Target, a DUF3368 domain-containing protein from Betaproteobacteria: MKLIVADAGPLIIFGRTCGIKLIRSVVSQILVPPAVLSECIADAAKPGARAILSALESGLLTRLNTADFTDTSREILLLDPGEKEAIAAAKFYGCTVLLDEVVGRSVAKTSGIPVTGSLGILLLAKEQGIVRTIEPIIAEWKTANYYLSDKLIDDFLKRAGEKMLATLTSSAIEFQKYQQ

Starting design, a 93-residue minibinder: SGGGASEVEVEEAYEALRFFNRKLEAAEELENNPEAYVKFLEGLMSLARIMLDKWKGAPDEYREAVEDRLAEVTEIYKKAKAKYDAKRAATGQ

Structure prediction before any mutation:
């Protein structure tokens, strides 16, 4: 992936945990629409907000100064402003949108827009050897109340070659040895 | 029934249905803004059709629930649209 447009949820959870740098390690440019940025920094006291502002200053994120992208899809009216702008911008630039919300992802796919999610970014980072394991990051996301379905998490952990530690402690350790 | 869908896809289908139901309830807040109400209802009808296509492998109970919601929204829409169109005709808009 070279270029993505990001929704607020993924930016906030990466900024609060493993860092925006991890996204940038697997994509060349992250575009942030105005409504997405506004949502990310609504509470400037949060660690996520500071991480996002720092990423803008360092060039890890590219702020879009306009939301003049037209989308005539009727169902887009149901989505939050950040999701609307992210989908419209991704359509305009012909690039992937980073979204975790099920309906938003479905609307984007119906419009022919490629979609990735936060778990997809982690899996790609592991496949490229940038991170050794993704399970600890997902555990941090759960502690931060970033809700992804348990079945989706299990699917991605299996695709990453990782197992639940409590059930397979010895097997999980040996499995990680062979994956790294 | 729709035994071809993965557990993840079935979870996604029901998550979309919960989203739909929340938005249908929220639509009542727009009743006094006829243009916005009509457009929002059109969005719900379009979403229901996307949901039927995307998760056509989900259990029959899901498909039936979405079809029931689409029918319900369609009837609400017909009344809201007729009211909006009548207001526009009366005000010359």
């Amino acid at each position: 992936m070279k270029l993505i447009v990001a929704d607020a949820g993924p930016l906030i959870i990466f900024g609060r945990t493993c860092g925006i740098k991890l996204i940038r390690s697997v994509v060349s440019q992250i575009l942030v629409p105005p409504a997405v940025l506004s949502e990310c920094i609504a509470d400037a006291a949060k660690p996520g907000a500071r991480a996002i502002l720092s990423a803008l200053e360092s060039g890890l994120l590219t702020r879009l100064n306009t939301a003049d992208f037209t989308d005539t899809s009727r169902e887009i009216l149901l989505l939050d402003p950040g999701e609307k702008e992210a989908i419209a911008a991704a359509k305009f630039y012909g690039c992937t949108v980073l979204l975790d919300e099920v309906v938003g992802r479905s609307v984007a796919k119906t419009s022919g827009i490629p979609v990735t999610g936060s778990l997809g970014i982690l899996l790609l980072a592991k496949e490229q050897g940038i991170v050794r394991t993704i399970e600890p990051i997902i555990a941090e996301w759960k502690t931060a109340n970033y809700y992804l379905s348990d079945k989706l998490i299990d699917d991605f952990l299996k695709r990453a070659g990782e197992k639940m530690l409590a059930t397979l402690t010895s097997s999980a350790i040996e499995f990680q040895k062979y994956q790294q | 029934s729709g035994g071809g869908a993965s557990e993840v896809e079935v979870e996604e289908a029901y998550e979309a249905l919960r989203f739909f139901n929340r938005k249908l309830e929220a639509a009542e807040e727009l009743e006094n803004n006829p243009e916005a109400y009509v457009k929002f209802l059109e969005g719900l009808m379009s979403l229901a059709r996307i949901m039927l296509d995307k998760w056509k492998g989900a259990p029959d109970e899901y498909r039936e629930a979405v079809e029931d919601r689409l029918a319900e929204v369609t009837e609400i829409y017909k009344k809201a649209k007729a009211k909006y169109d009548a207001k526009r005709a009366a005000t010359g808009q």

The target's site was mostly helical, with a nonpolar middle (L78, V102, V103) flanked by R74 and E75, by S106, K109 and T110, and by S149, K151 and L152. The binder met it mainly with two helices. Its F19, F40, L44 and L47 gathered around the target's L78, while its E7, V8 and E11 lay against the target's K151.

All structures and effects below are a model's predictions, likely but untested by experiment. Each round mutated the incumbent, the best design up to that point.

## Round 1: K54S

K54S left predicted affinity about the same. The binder's K54 had rested on the target's S106, near the like charge of K109. Serine removed that pairing and hydrogen-bonded to S106, which the binder's W55 now also touched. The exchange brought no net gain and was not kept.

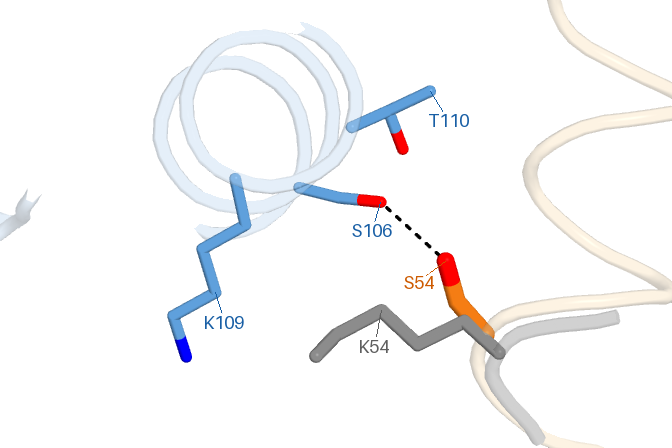
K54S beside the target's S106, K109 and T110, with the old side chain gray, the new one orange and target residues blue. Only one of the repeated predictions is pictured each time, with dashes for its possible hydrogen bonds; the text follows the consensus of the predictions, so the two can differ.

## Round 2: A16L

With A16L, computed binding went down sharply. In the binder's first helix, A16 had only grazed the target's V102 and V103. Leucine packed against both and against S106, but the binder's L47, K54 and W55 lost their respective contacts with V103, S106 and V102. The larger side chain probably propped the second helix away from the target.

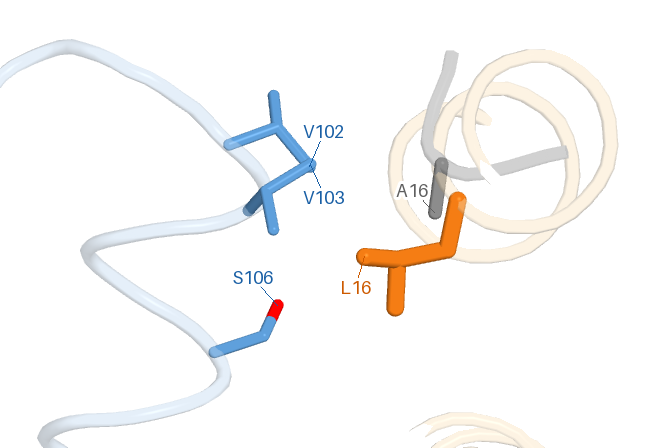
A16L with the target's V102, V103 and S106.

## Round 3: V8D and E12D

The V8D, E12D variant was predicted to bind far more weakly. Binder position 8 kept the target's K151 but lost L152, while position 12 still touched V102. The binder's E11 also lost its hold on S149 and K151. Aspartate is a poor partner for leucine and a poor helix former, although the blame cannot be divided between the mutations.

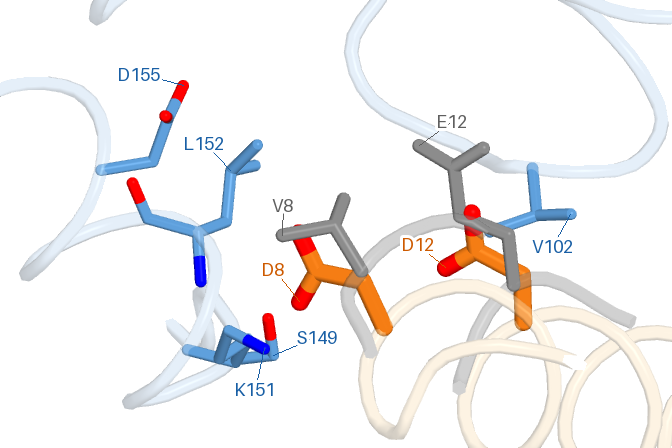
V8D and E12D with the target's V102, S149, K151, L152 and D155.

## Round 4: F19M and S46R

Predicted affinity fell steeply with F19M and S46R. The binder's F19 had packed against the target's L78 and V103, and S46 had hydrogen-bonded to E75. The variant could not be placed reliably on the target. Losing the rigid ring may have hurt, as may putting a long cation near the target's R74.

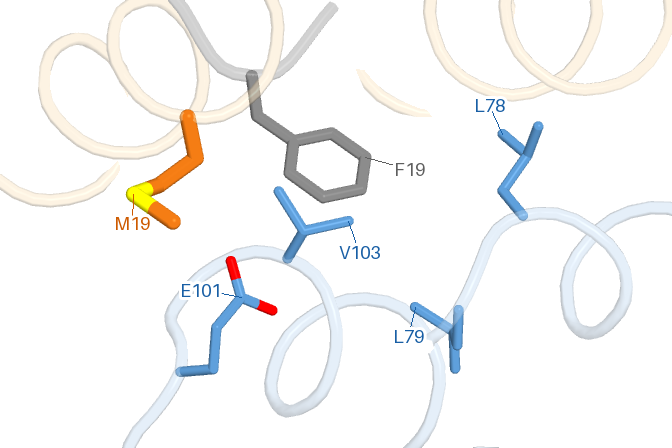
F19M with the target's L78, L79, E101 and V103.

## Round 5: S46D and I50Q

S46D with I50Q was expected to be a weaker binder. D46 formed a salt bridge with the target's R74 but sat against the like charge of E75. Q50 hydrogen-bonded to E75 while giving up isoleucine's packing on T110. Elsewhere, the binder's F19 reached the target's L79, and K23 paired with D80. Repulsion or lost nonpolar packing may have outweighed these gains.

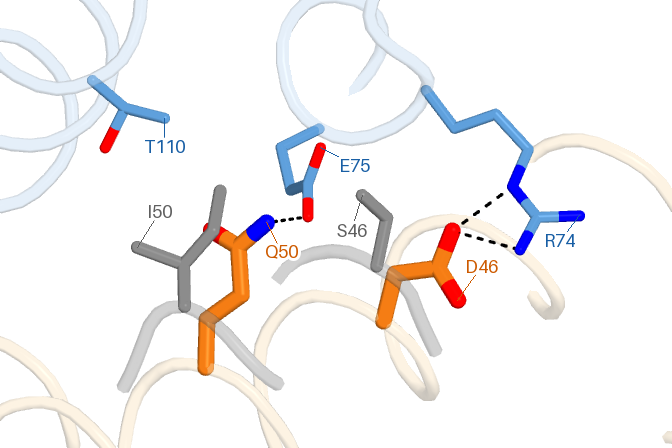
S46D and I50Q with the target's R74, E75 and T110.

## Round 6: E12Y and G43Q

Computed binding dropped a long way with E12Y and G43Q. The binder's E12 had lain on the target's V102, and G43, in the second helix, had skimmed R74, E75 and L78. No trustworthy complex emerged. Both mutations added bulk, and a glycine facing the target may mark a place with little room.

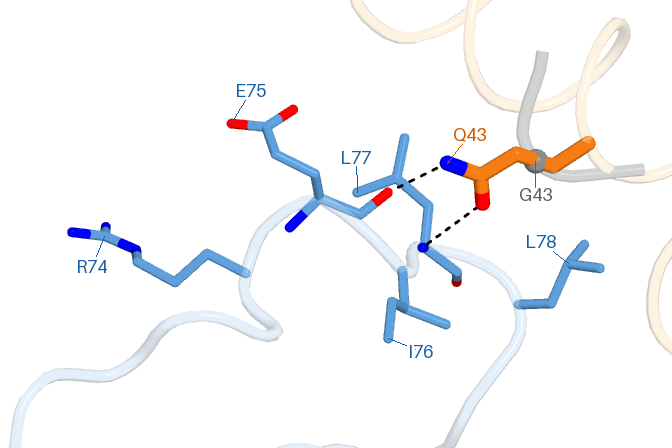
G43Q with the target's R74, E75, I76, L77 and L78.

## Round 7: L47N and K54W

L47N and K54W together gave a much weaker predicted binder. The binder's L47 had spanned the target's L78 and V103, and K54 had touched S106. The variant's placement was uncertain. A polar asparagine would suit that nonpolar patch poorly, though the bulky tryptophan could also have been responsible.

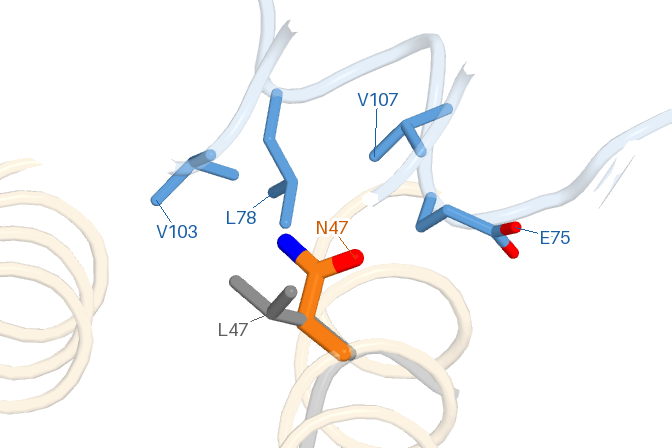
L47N, with the variant laid onto the earlier design's pose, beside the target's E75, L78, V103 and V107.

## Round 8: E7D and E42D

E7D and E42D barely changed computed binding. D7 stayed against the target's K151 and added a salt bridge to it. D42 kept the salt bridge to R74 but lost its packing there, while the binder's S46 and like-charged R49 came close to that arginine. Shorter acids seemed tolerable as a pair, but the starting design remained the incumbent.

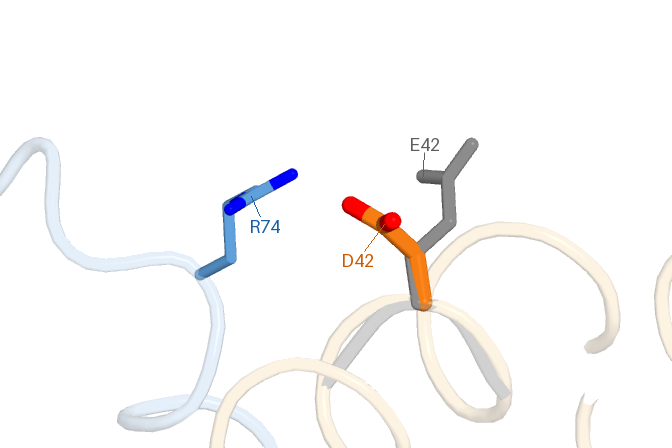
E42D with the target's R74.

## Round 9: E15R and S46R

After E15R and S46R, predicted affinity fell a great deal. Binder position 15 left the target's V102 for Y147. R46 lay against R74 and E75 without serine's hydrogen bond, and the binder's K39 also came up against R74. Positive charge gathering around that arginine was a plausible cost, though neither mutation was tried alone.

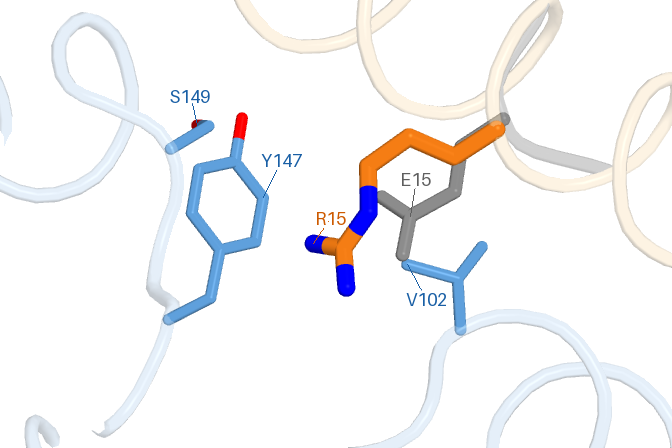
E15R with the target's V102, Y147 and S149.

## Round 10: K54E

K54E was predicted to bind more tightly, and became the incumbent. Lysine had touched the target's S106 and faced K109 with the same charge, whereas glutamate only brushed both in this structure. Since serine had removed the repulsion without benefit, the gain probably came from attraction to K109, which can act without close contact.

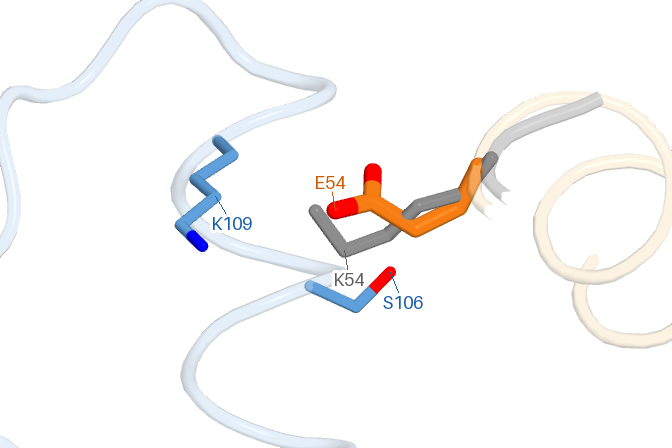
K54E with the target's S106 and K109.

## Round 11: K39Y and G57D

Computed binding went up with K39Y and G57D, and both were carried forward alongside K54E. The binder's K39 had scarcely reached the target's L77, whereas tyrosine packed against R74, a favorable meeting of ring and cation. Position 57, in a binder loop, had no lasting target contact before or after. Tyrosine offered the visible explanation, but its share was not isolated.

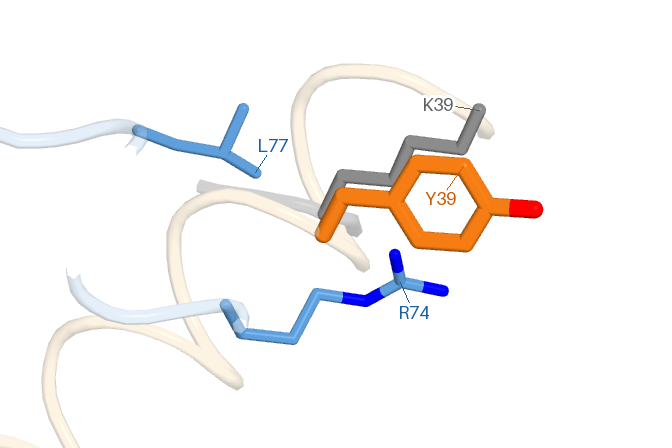
K39Y with the target's R74 and L77.

## Round 12: I50A

I50A alone made predicted affinity fall sharply. The binder's I50 had packed against the target's E75 and T110, which alanine hardly reached, and the hydrogen bond from the binder's S46 to E75 disappeared too. Isoleucine likely filled this space and steadied the neighboring polar contact.

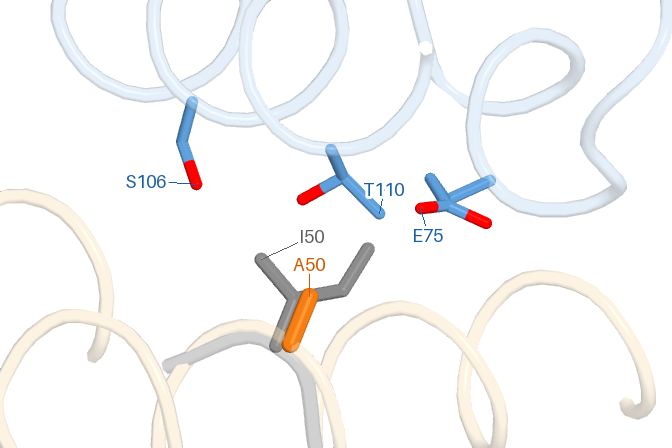
I50A with the target's E75, S106 and T110.

## Round 13: E11D and G43R

The E11D, G43R variant was expected to be a far weaker binder. The binder's E11 had hydrogen-bonded to the target's S149 and lain along K151, while G43 had lightly touched R74, E75 and L78. The model found no dependable arrangement. Aspartate may have been too short, or arginine too large and too positive beside R74.

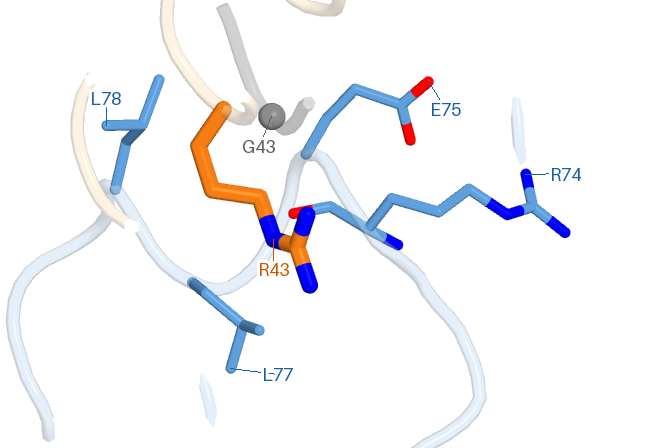
G43R with the target's R74, E75, L77 and L78.

## Round 14: Y39D and G43L

Y39D with G43L sent computed binding far down. Aspartate gave up tyrosine's contact with the target's R74. L43 packed against R74, L77 and L78, yet the binder's E42 lost its packing on R74, and E54 lost a hydrogen bond to S106 that it made in the incumbent. Leucine may have displaced the helix, although the missing ring could also have mattered.

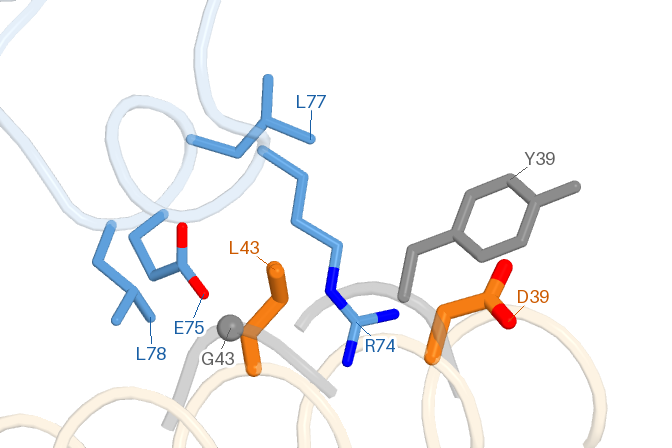
G43L and Y39D with the target's R74, E75, L77 and L78.

## Round 15: E12Q and E28G

Predicted affinity rose with E12Q and E28G, and both were kept. The binder's Q12 packed against the target's V102 as glutamate had, and position 28 made no stable target contact in either form. A neutral amide may sit more easily against valine, but the contacts did not explain the gain.

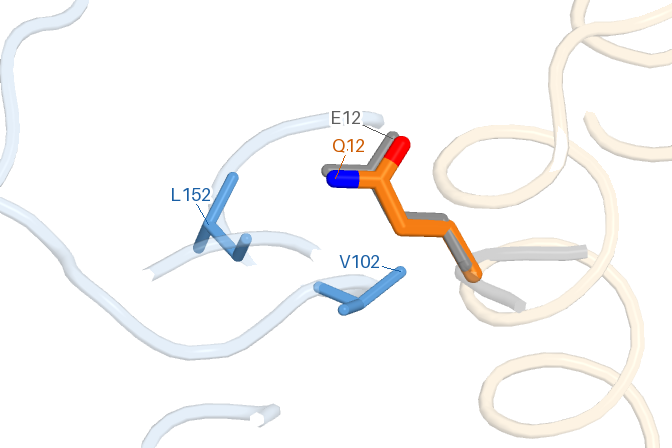
E12Q with the target's V102 and L152.

## What the predictions favor

The best design came from round 15. It carried E12Q, E28G, K39Y, K54E and G57D, and was predicted to bind far more tightly than the start, with a confidently modelled interface.

Final design: SGGGASEVEVEQAYEALRFFNRKLEAAGELENNPEAYVYFLEGLMSLARIMLDEWKDAPDEYREAVEDRLAEVTEIYKKAKAKYDAKRAATGQ

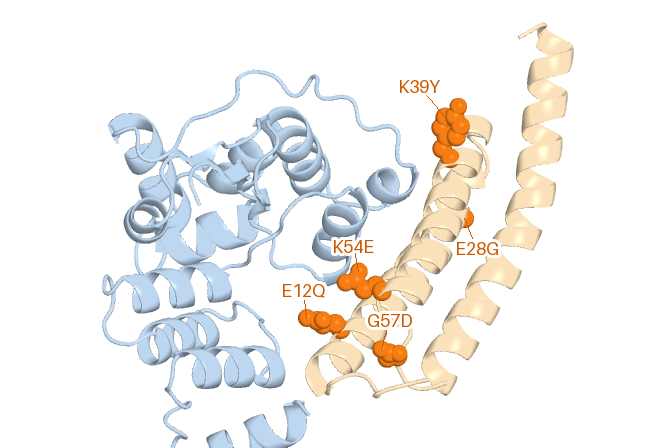
The whole final complex, with the target pale blue, the binder pale orange and side chains that differ from the start as orange spheres.

The predictions favored nonpolar binder side chains at the center: F19, F40, L44 and L47 around the target's L78 and V103, and I50 against E75 and T110. Around these they favored acids facing the target's cations, with binder positions 7 and 11 at K151, 42 at R74 and 54 at K109. In the final complex, E54 formed a salt bridge with K109 and a hydrogen bond with S106. Also retained were the binder's Y39 on R74, S46 at E75, V8 on L152, K23 at the backbone of L78, and Q12, E15 and W55 on V102.

Single mutations argued against enlarging the binder's A16 or shrinking I50. Paired mutations argued, less firmly, against bulk at position 43, charge at 46 and polar replacements at 8, 47 or 50.